The target is a DUF1330 domain-containing protein from Micrococcales.

Target sequence: MAAYISIDMTPHDPEAIAEYERNVQPILASYGGRVIARDEDPIIAEGRREPRLAVLIRFPDKAAFRRFYESDEYAPWKEFRLRNATEDAIVLEGPDDLAV

Starting minibinder sequence: SRRLRRELAYLERALENPDAPPEAVFRQGHRAATEAGPDIGRAFRDDVEMFASMMGSAEEVRDLVRLHAATLLEVARKALQ

In silico complex, binder last:
């Protein structure tokens, strides 16, 4: 079962978050993570969420996500993001055949 | 893991040459990533291709490719220890 990370982010410093993204993309790819959606203007279908950036990432499984998330390579970028954005994220299982 | 070590050594040599064409670095990075795992190989290729298509200059594409390759080298070597 693949793992899907659904991310809602509000950058406090958009240039810092762009730097974060540039440096994190290679790290997540090295753990098998693929960005399958990225949207700076998502449709708010219901509710009161107003994210400025929404991202969907697929990993081969939850273990691969955990190895990435707990990695030494990601750790300094996690701290950098926490200073520069508000983020909510959940990780859920889904079918492997959604990946192409 | 002998094959992975070989592919990572080739990747390091490609990265050590500042004049290596980005295509050669990408090809060797993809080979090493695929040897590290099929999903890692797909992620390397797909993420580089997606973000390269958004770059405005050859220099930005070169830097993108080299950062992905160097990051893969670092991560995969740690996993071999």
């Amino acid at each position: 079962m693949a793992a899907y990370i659904s991310i809602d982010m509000t950058p406090h410093d958009p240039e810092a978050i762009a730097e974060y993204e540039r440096n994190v993309q290679p790290i997540l790819a090295s753990y098998g993570g693929r960005v399958i959606a990225r949207d700076e203007d998502p449709i708010i279908a219901e509710g009161r969420r107003e994210p400025r950036l929404a991202v969907l990432i697929r990993f081969p499984d939850k273990a691969a996500f955990r190895r990435f998330y707990e990695s030494d390579e990601y750790a300094p970028w996690k701290e950098f993001r926490l200073r520069n954005a508000t983020e909510d994220a959940i990780v859920l299982e889904g079918p492997d055949d959604l990946a192409v | 893991s002998r094959r992975l070590r070989r592919e990572l050594a080739y990747l390091e040599r490609a990265l050590e040459n500042p004049d290596a064409p980005p295509e050669a670095v990408f090809r060797q990075g993809h080979r090493a990533a695929t040897e590290a795992g099929p999903d890692i190989g797909r992620a390397f290729r797909d993420d580089v291709e997606m973000f390269a298509s958004m770059m405005g200059s050859a220099e930005e594409v070169r830097d993108l490719v080299r950062l992905h390759a160097a990051t893969l080298l670092e991560v995969a070597r740690k996993a071999l220890q």

Everything said here about binding, structures and outcomes alike, comes from computational prediction rather than measurement.

## Trial 1: position 68

His68Phe, in the binder's fourth helix, is expected to enhance affinity over the starting design. The histidine rests only against target Pro26, whereas phenylalanine covers Gln25, Pro26 and Ala29, and binder Leu67 also gains contact with target Arg22. A larger, nonpolar ring probably suits the exposed hydrocarbon surface of this target helix. The variant becomes the incumbent, the design on which further changes are made.

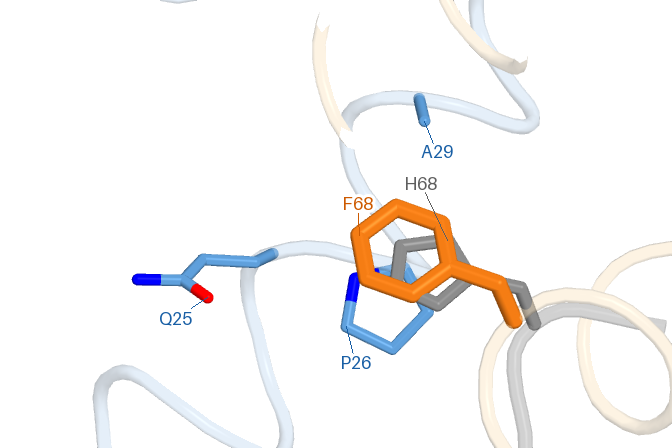
His68Phe, with the old side chain in gray, the new one in orange, and target Gln25, Pro26 and Ala29 in blue. In every panel, a dashed line is a polar contact in that particular model; the text goes by what most predictions agree on, which may be fewer bonds.

## Trial 2: positions 46 and 78

Asp46Gln+Lys78Tyr is expected to be a much weaker binder than the incumbent. In the incumbent, Asp46 forms a salt bridge with target Arg34, and Lys78 pairs with target Asp72 and Glu73. The variant cannot be placed reliably on the target. Losing both complementary charges is a plausible cause, though their contributions cannot be separated.

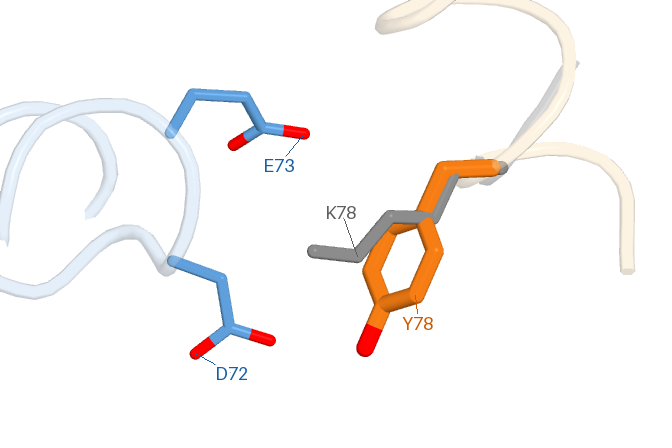
Lys78Tyr near target Asp72 and Glu73, with the variant laid onto the earlier design's pose.

## Trial 3: positions 68 and 69

Phe68Met+Ala69Gly is expected to reduce affinity sharply. Methionine replaces the ring lying across target Gln25, Pro26 and Ala29, and no dependable binding mode emerges. Binder Ala69 has no lasting contact with the target, but glycine could loosen the helix, so either change may be responsible.

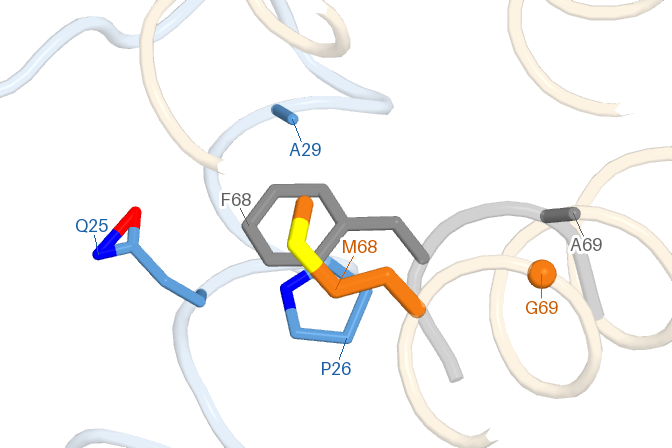
Phe68Met+Ala69Gly with target Gln25, Pro26 and Ala29.

## Trial 4: positions 47 and 50

With Asp47Thr+Met50Tyr, both in the third helix, the design is expected to be a far weaker binder. The incumbent's Asp47 sits against target Ala29 and Arg34 and hydrogen-bonds to the backbone of Val35, a strand residue that binder Met50 also contacts. The variant's position is uncertain. Threonine may fail to reach that backbone, or tyrosine may be too bulky beside it.

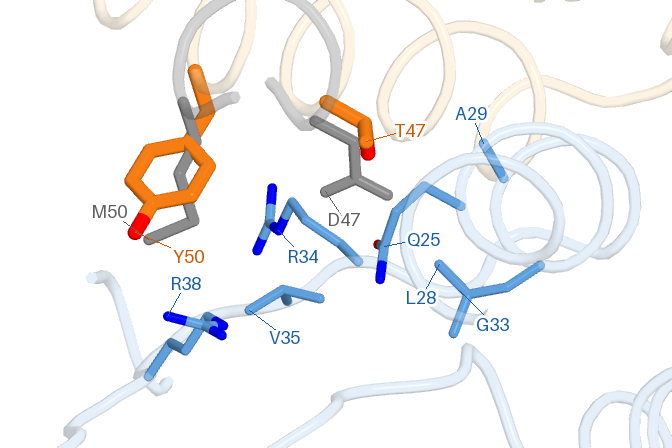
Asp47Thr+Met50Tyr among target residues including Ala29, Arg34 and Val35.

## Trial 5: position 72

Leu72Thr is expected to reduce affinity greatly. This fourth-helix leucine only grazes target Ser30, and threonine makes no consistent contact, too small a difference to explain the result. Leucine may instead support the binder's own fold, which a polar, β-branched residue could disturb.

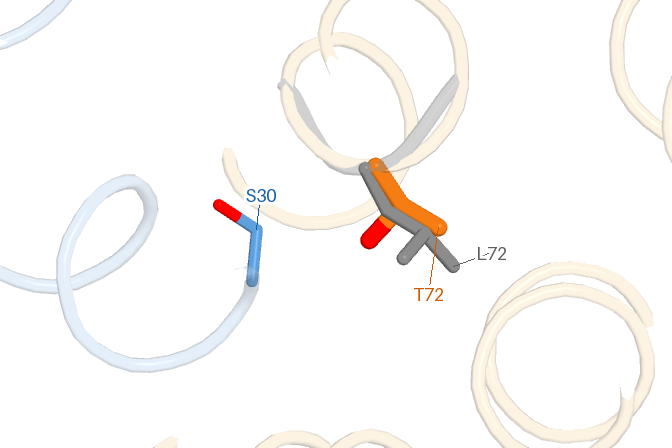
Leu72Thr beside target Ser30.

## Trial 6: positions 49 and 68

Glu49Gln+Phe68His is expected to be a weaker binder. Neither residue at binder position 49 engages the target steadily. The restored histidine contacts target Gln25 and Pro26 but misses Ala29, and binder Asp47 no longer rests on target Arg34. Read alongside the first trial, this points to the loss of phenylalanine as the likelier cause.

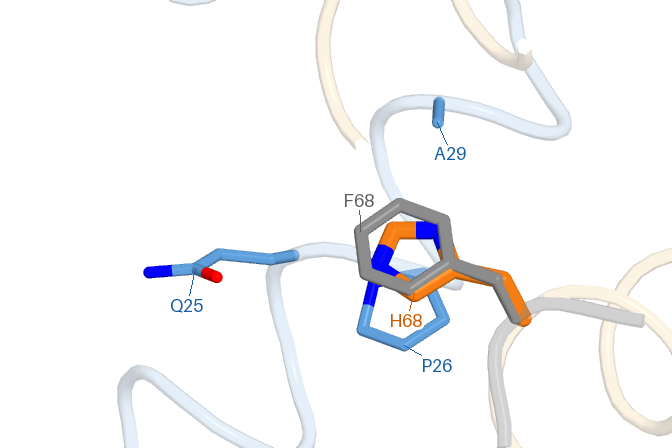
Phe68His with target Gln25, Pro26 and Ala29.

## Trial 7: positions 40 and 42

Ile40Gly+Arg42Ala is expected to reduce affinity substantially. In the incumbent, Ile40 leans on target Ser30, while Arg42 lies close to the similarly charged target Arg34. Removing that repulsion might seem helpful, yet the variant has no credible placement. Any benefit may be outweighed by glycine, which removes packing and tends to destabilize helices.

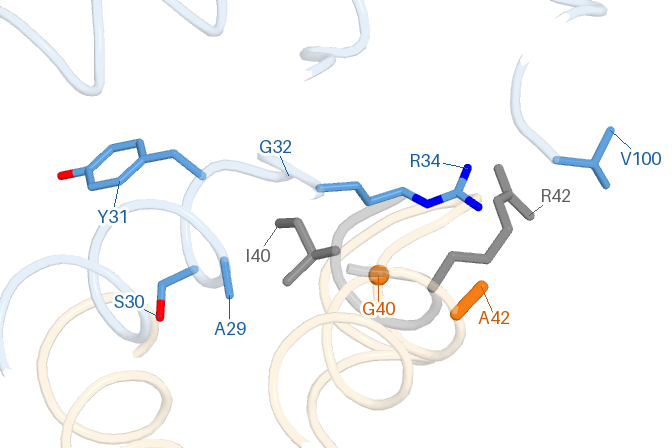
Ile40Gly+Arg42Ala laid onto the earlier design's pose, near target residues including Ser30, Gly32 and Arg34.

## Trial 8: position 40

Ile40Asn alone is expected to give a much weaker binder. A polar amide replaces the hydrocarbon that meets target Ser30, and the complex is no longer predicted with confidence. This isolated change suggests that position 40 needs nonpolar bulk, and that glycine there could account for the previous result.

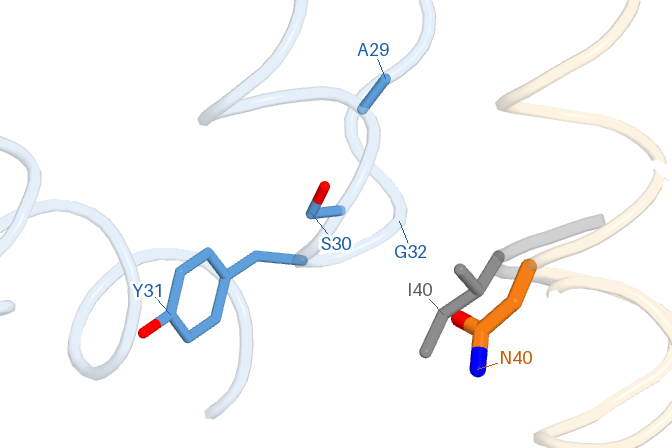
Ile40Asn laid onto the earlier design's pose, with target Ala29, Ser30, Tyr31 and Gly32.

## Trial 9: positions 50 and 51

Met50Ile+Phe51Tyr is expected to reduce affinity by a wide margin. Both original residues press against target Val35. In the variant, Ile50 only brushes it, and Tyr51 keeps its contact with target Gln25 but trades Val35 for Arg38. Poorer coverage of the hydrophobic valine may explain the loss, although this trial cannot assign it to either change.

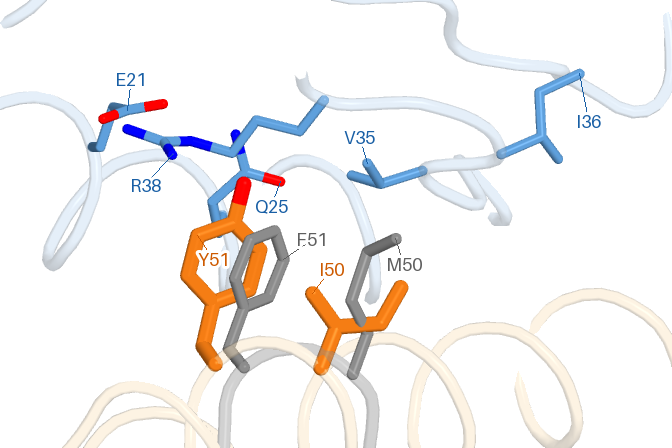
Met50Ile+Phe51Tyr with target Glu21, Gln25, Val35, Ile36 and Arg38.

## Trial 10: positions 39 and 68

Asp39Phe+Phe68Leu is expected to be a far weaker binder. The incumbent's Asp39 touches Pro60 in a target loop, and its Phe68 spans target Gln25, Pro26 and Ala29. The new contacts cannot be established. Leucine may cover the helix less well than a flat ring, or phenylalanine may crowd the loop.

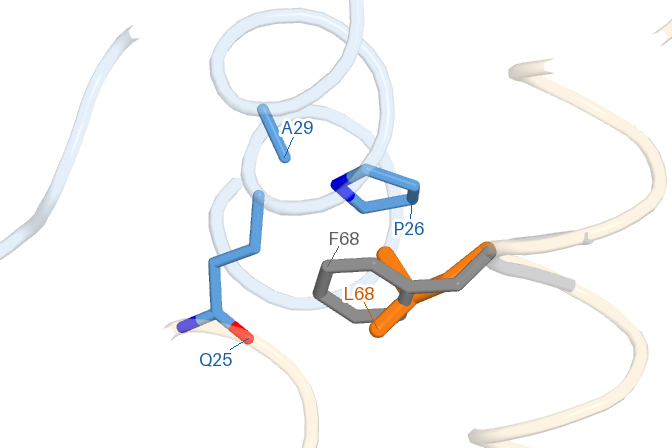
Phe68Leu laid onto the earlier design's pose, beside target Gln25, Pro26 and Ala29.

## Trial 11: position 68

On its own, Phe68Met is expected to reduce affinity severely. Without the ring against target Gln25, Pro26 and Ala29, the binder finds no well-defined position. The glycine of the third trial is thus unnecessary for a large loss. Because methionine is also hydrophobic, the shape and rigidity of phenylalanine appear to matter.

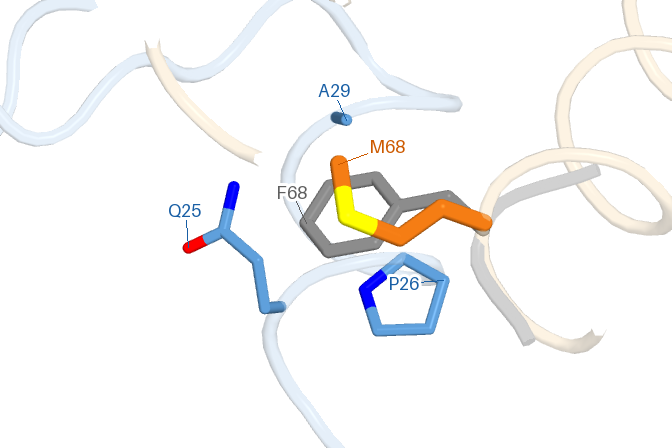
Phe68Met with target Gln25, Pro26 and Ala29.

## Trial 12: positions 67 and 68

Leu67Glu+Phe68Tyr is expected to be a much weaker binder. The incumbent's Leu67 lies against target Arg22 and Pro26, sharing the proline with Phe68. The variant yields no trustworthy complex. It brings both a charge and a hydroxyl to a largely nonpolar contact, and either could be costly to remove from water.

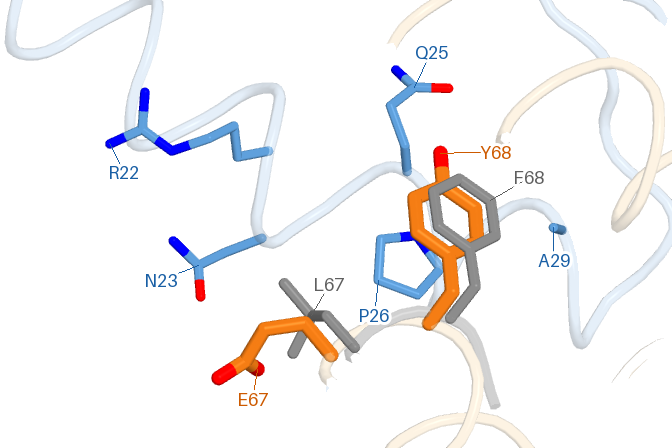
Leu67Glu+Phe68Tyr with target Arg22, Asn23, Gln25, Pro26 and Ala29.

## Trial 13: positions 47 and 74

Asp47Asn+Glu74Leu is expected to enhance affinity. Asn47 retains the contact with target Ala29 and the hydrogen bond to the Val35 backbone, gives up packing against Arg34, and adds a hydrogen bond to the Gly33 backbone. Unlike a charged carboxylate, an amide can donate as well as accept hydrogen bonds, which probably suits this exposed main chain.

Binder Leu74 lightly touches target Glu73, where glutamate had no steady contact, and may also help by removing a nearby negative charge. Meanwhile, binder Leu67 shifts from target Arg22 to Asn23. Neither change can be credited alone, and both pass into the new incumbent.

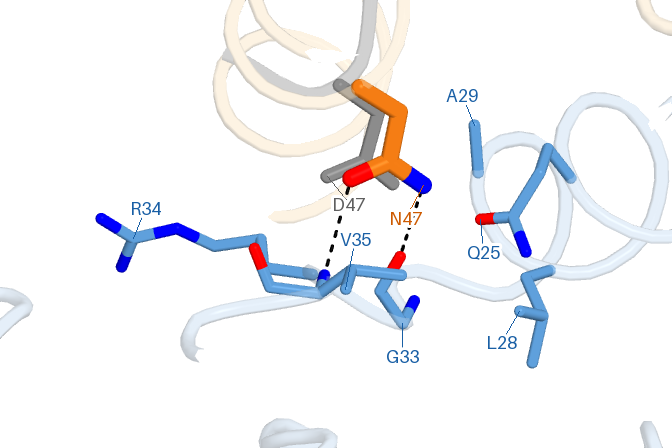
Asp47Asn among target residues including Ala29, Gly33, Arg34 and Val35.

## Trial 14: positions 54 and 68

Met54Asp+Phe68Tyr is expected to reduce affinity steeply. Binder Met54 skims target Arg38, so aspartate could in principle form a salt bridge, but the variant has no reliable orientation in which to judge this. Tyrosine again replaces the ring on target Gln25, Pro26 and Ala29. That makes it suspect, although in both cases it accompanies another change.

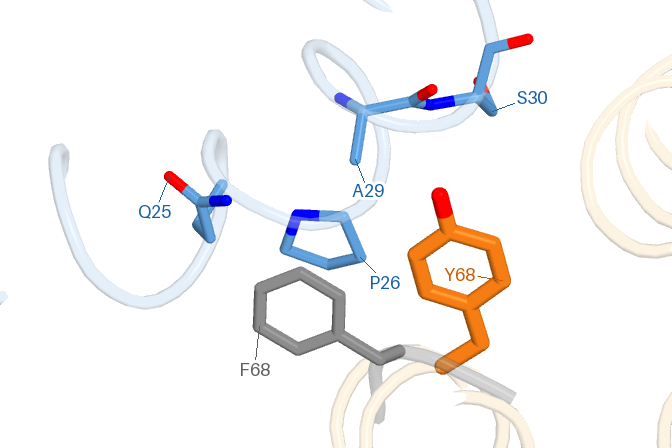
Phe68Tyr with target Gln25, Pro26, Ala29 and Ser30.

## Trial 15: positions 40 and 78

The design carrying Ile40Ala+Lys78Glu is expected to be a far weaker binder. Isoleucine's packing against target Ser30 gives way to glancing contacts with Ala29, Ser30 and Gly32. Binder Lys78 forms a salt bridge with target Glu73, whereas glutamate hardly reaches that residue and shares its charge. Both losses plausibly contribute.

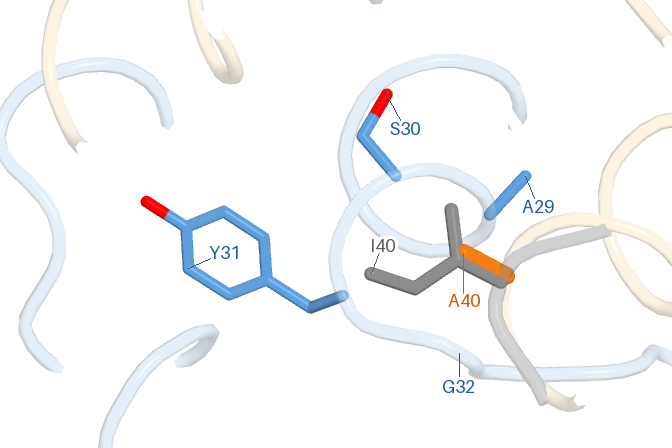
Ile40Ala with target Ala29, Ser30, Tyr31 and Gly32.

## Trial 16: positions 10 and 50

Tyr10Arg+Met50Ile is expected to be a stronger binder. Position 10, in the binder's first helix, has no persistent target contact before or after. Ile50 sits against target Val35 as methionine did, and new packing appears nearby: binder Asp46, Asn47 and Met54 settle against target Arg34, Val35 and Arg38, respectively.

The more rigid isoleucine may seat the third helix closer to the target strand, though an indirect effect of Arg10 cannot be excluded. The loss in the ninth trial may therefore reflect Tyr51, or the different setting with Asp47. Both changes are carried into the new incumbent.

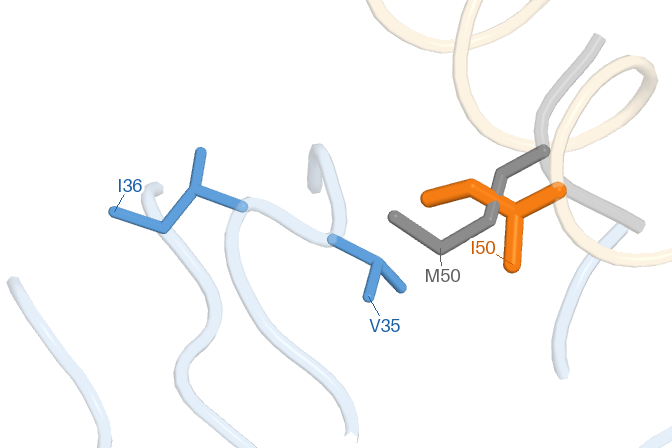
Met50Ile beside target Val35 and Ile36.

## Trial 17: positions 43 and 67

Ala43Thr+Leu67Lys is expected to reduce affinity greatly. The incumbent's Ala43 nestles among target Ala29, Gly32 and Arg34, and its Leu67 contacts target Asn23 and Pro26. No convincing complex is predicted for the variant. Threonine may overfill a tight space, while lysine brings charge to a site that leucine fills with hydrocarbon.

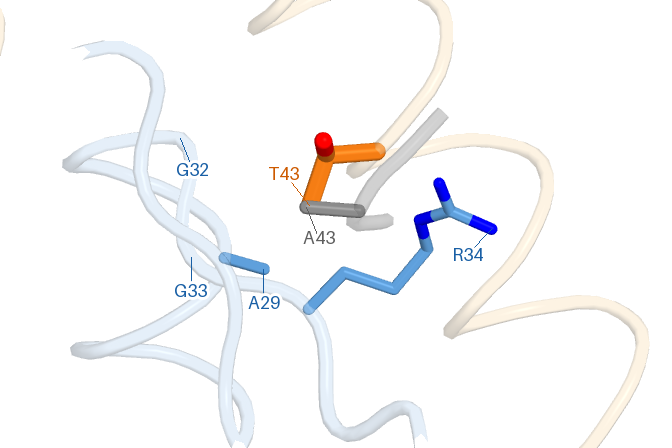
Ala43Thr with target Ala29, Gly32, Gly33 and Arg34.

## The final design

The best design is the incumbent from trial 16, which differs from the start by Tyr10Arg+Asp47Asn+Met50Ile+His68Phe+Glu74Leu. It is expected to be a much stronger binder than the starting design, and its interface is predicted with confidence.

Final sequence: SRRLRRELARLERALENPDAPPEAVFRQGHRAATEAGPDIGRAFRDNVEIFASMMGSAEEVRDLVRLFAATLLLVARKALQ

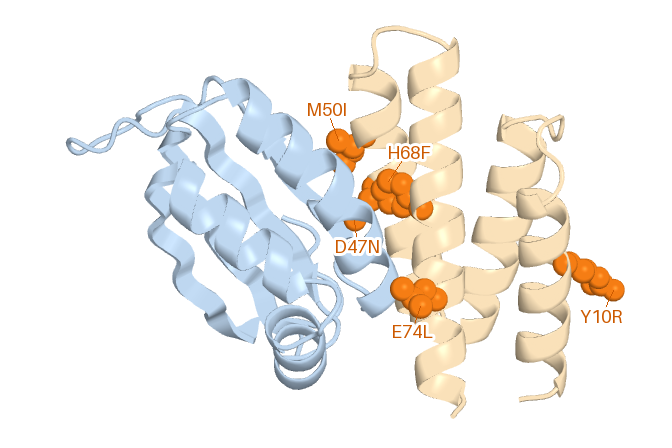
The whole final complex, with the target in pale blue, the binder in pale orange, and side chains that differ from the start as orange spheres.

## What the target wants from a binder

Along the target helix that carries Pro26, Ala29 and Ser30, the predictions favor well-fitted nonpolar side chains. Single changes give the clearest evidence: phenylalanine at binder position 68 is preferred to histidine or methionine, isoleucine at 40 to asparagine, and leucine at 72 to threonine, the last perhaps for the sake of the fold. Binder Leu67, Thr71 and Val75 extend this surface, while the small Ala43 fits beside target Gly32.

At the neighboring target strand, the favored designs combine polar and hydrophobic contacts. In the final model, binder Asn47 hydrogen-bonds to target Gln25 and to the backbone of Gly33 and Val35. Binder Ile50 covers Val35, and Phe51 and Met54 lie against target Arg38. Complementary charges complete the interface, with binder Asp39, Asp46 and Lys78 paired to target Arg58, Arg34 and Glu73, respectively. These preferences are less certain, since they rest on modelled contacts and paired changes.

The predictions argue against replacing binder Phe68 or placing small or polar residues at positions 40 and 72. More tentatively, they disfavor glycine in the contacting helices, charge at 67, extra bulk at 43, tyrosine at 50 or 51, and removal of the charges at 46 and 78.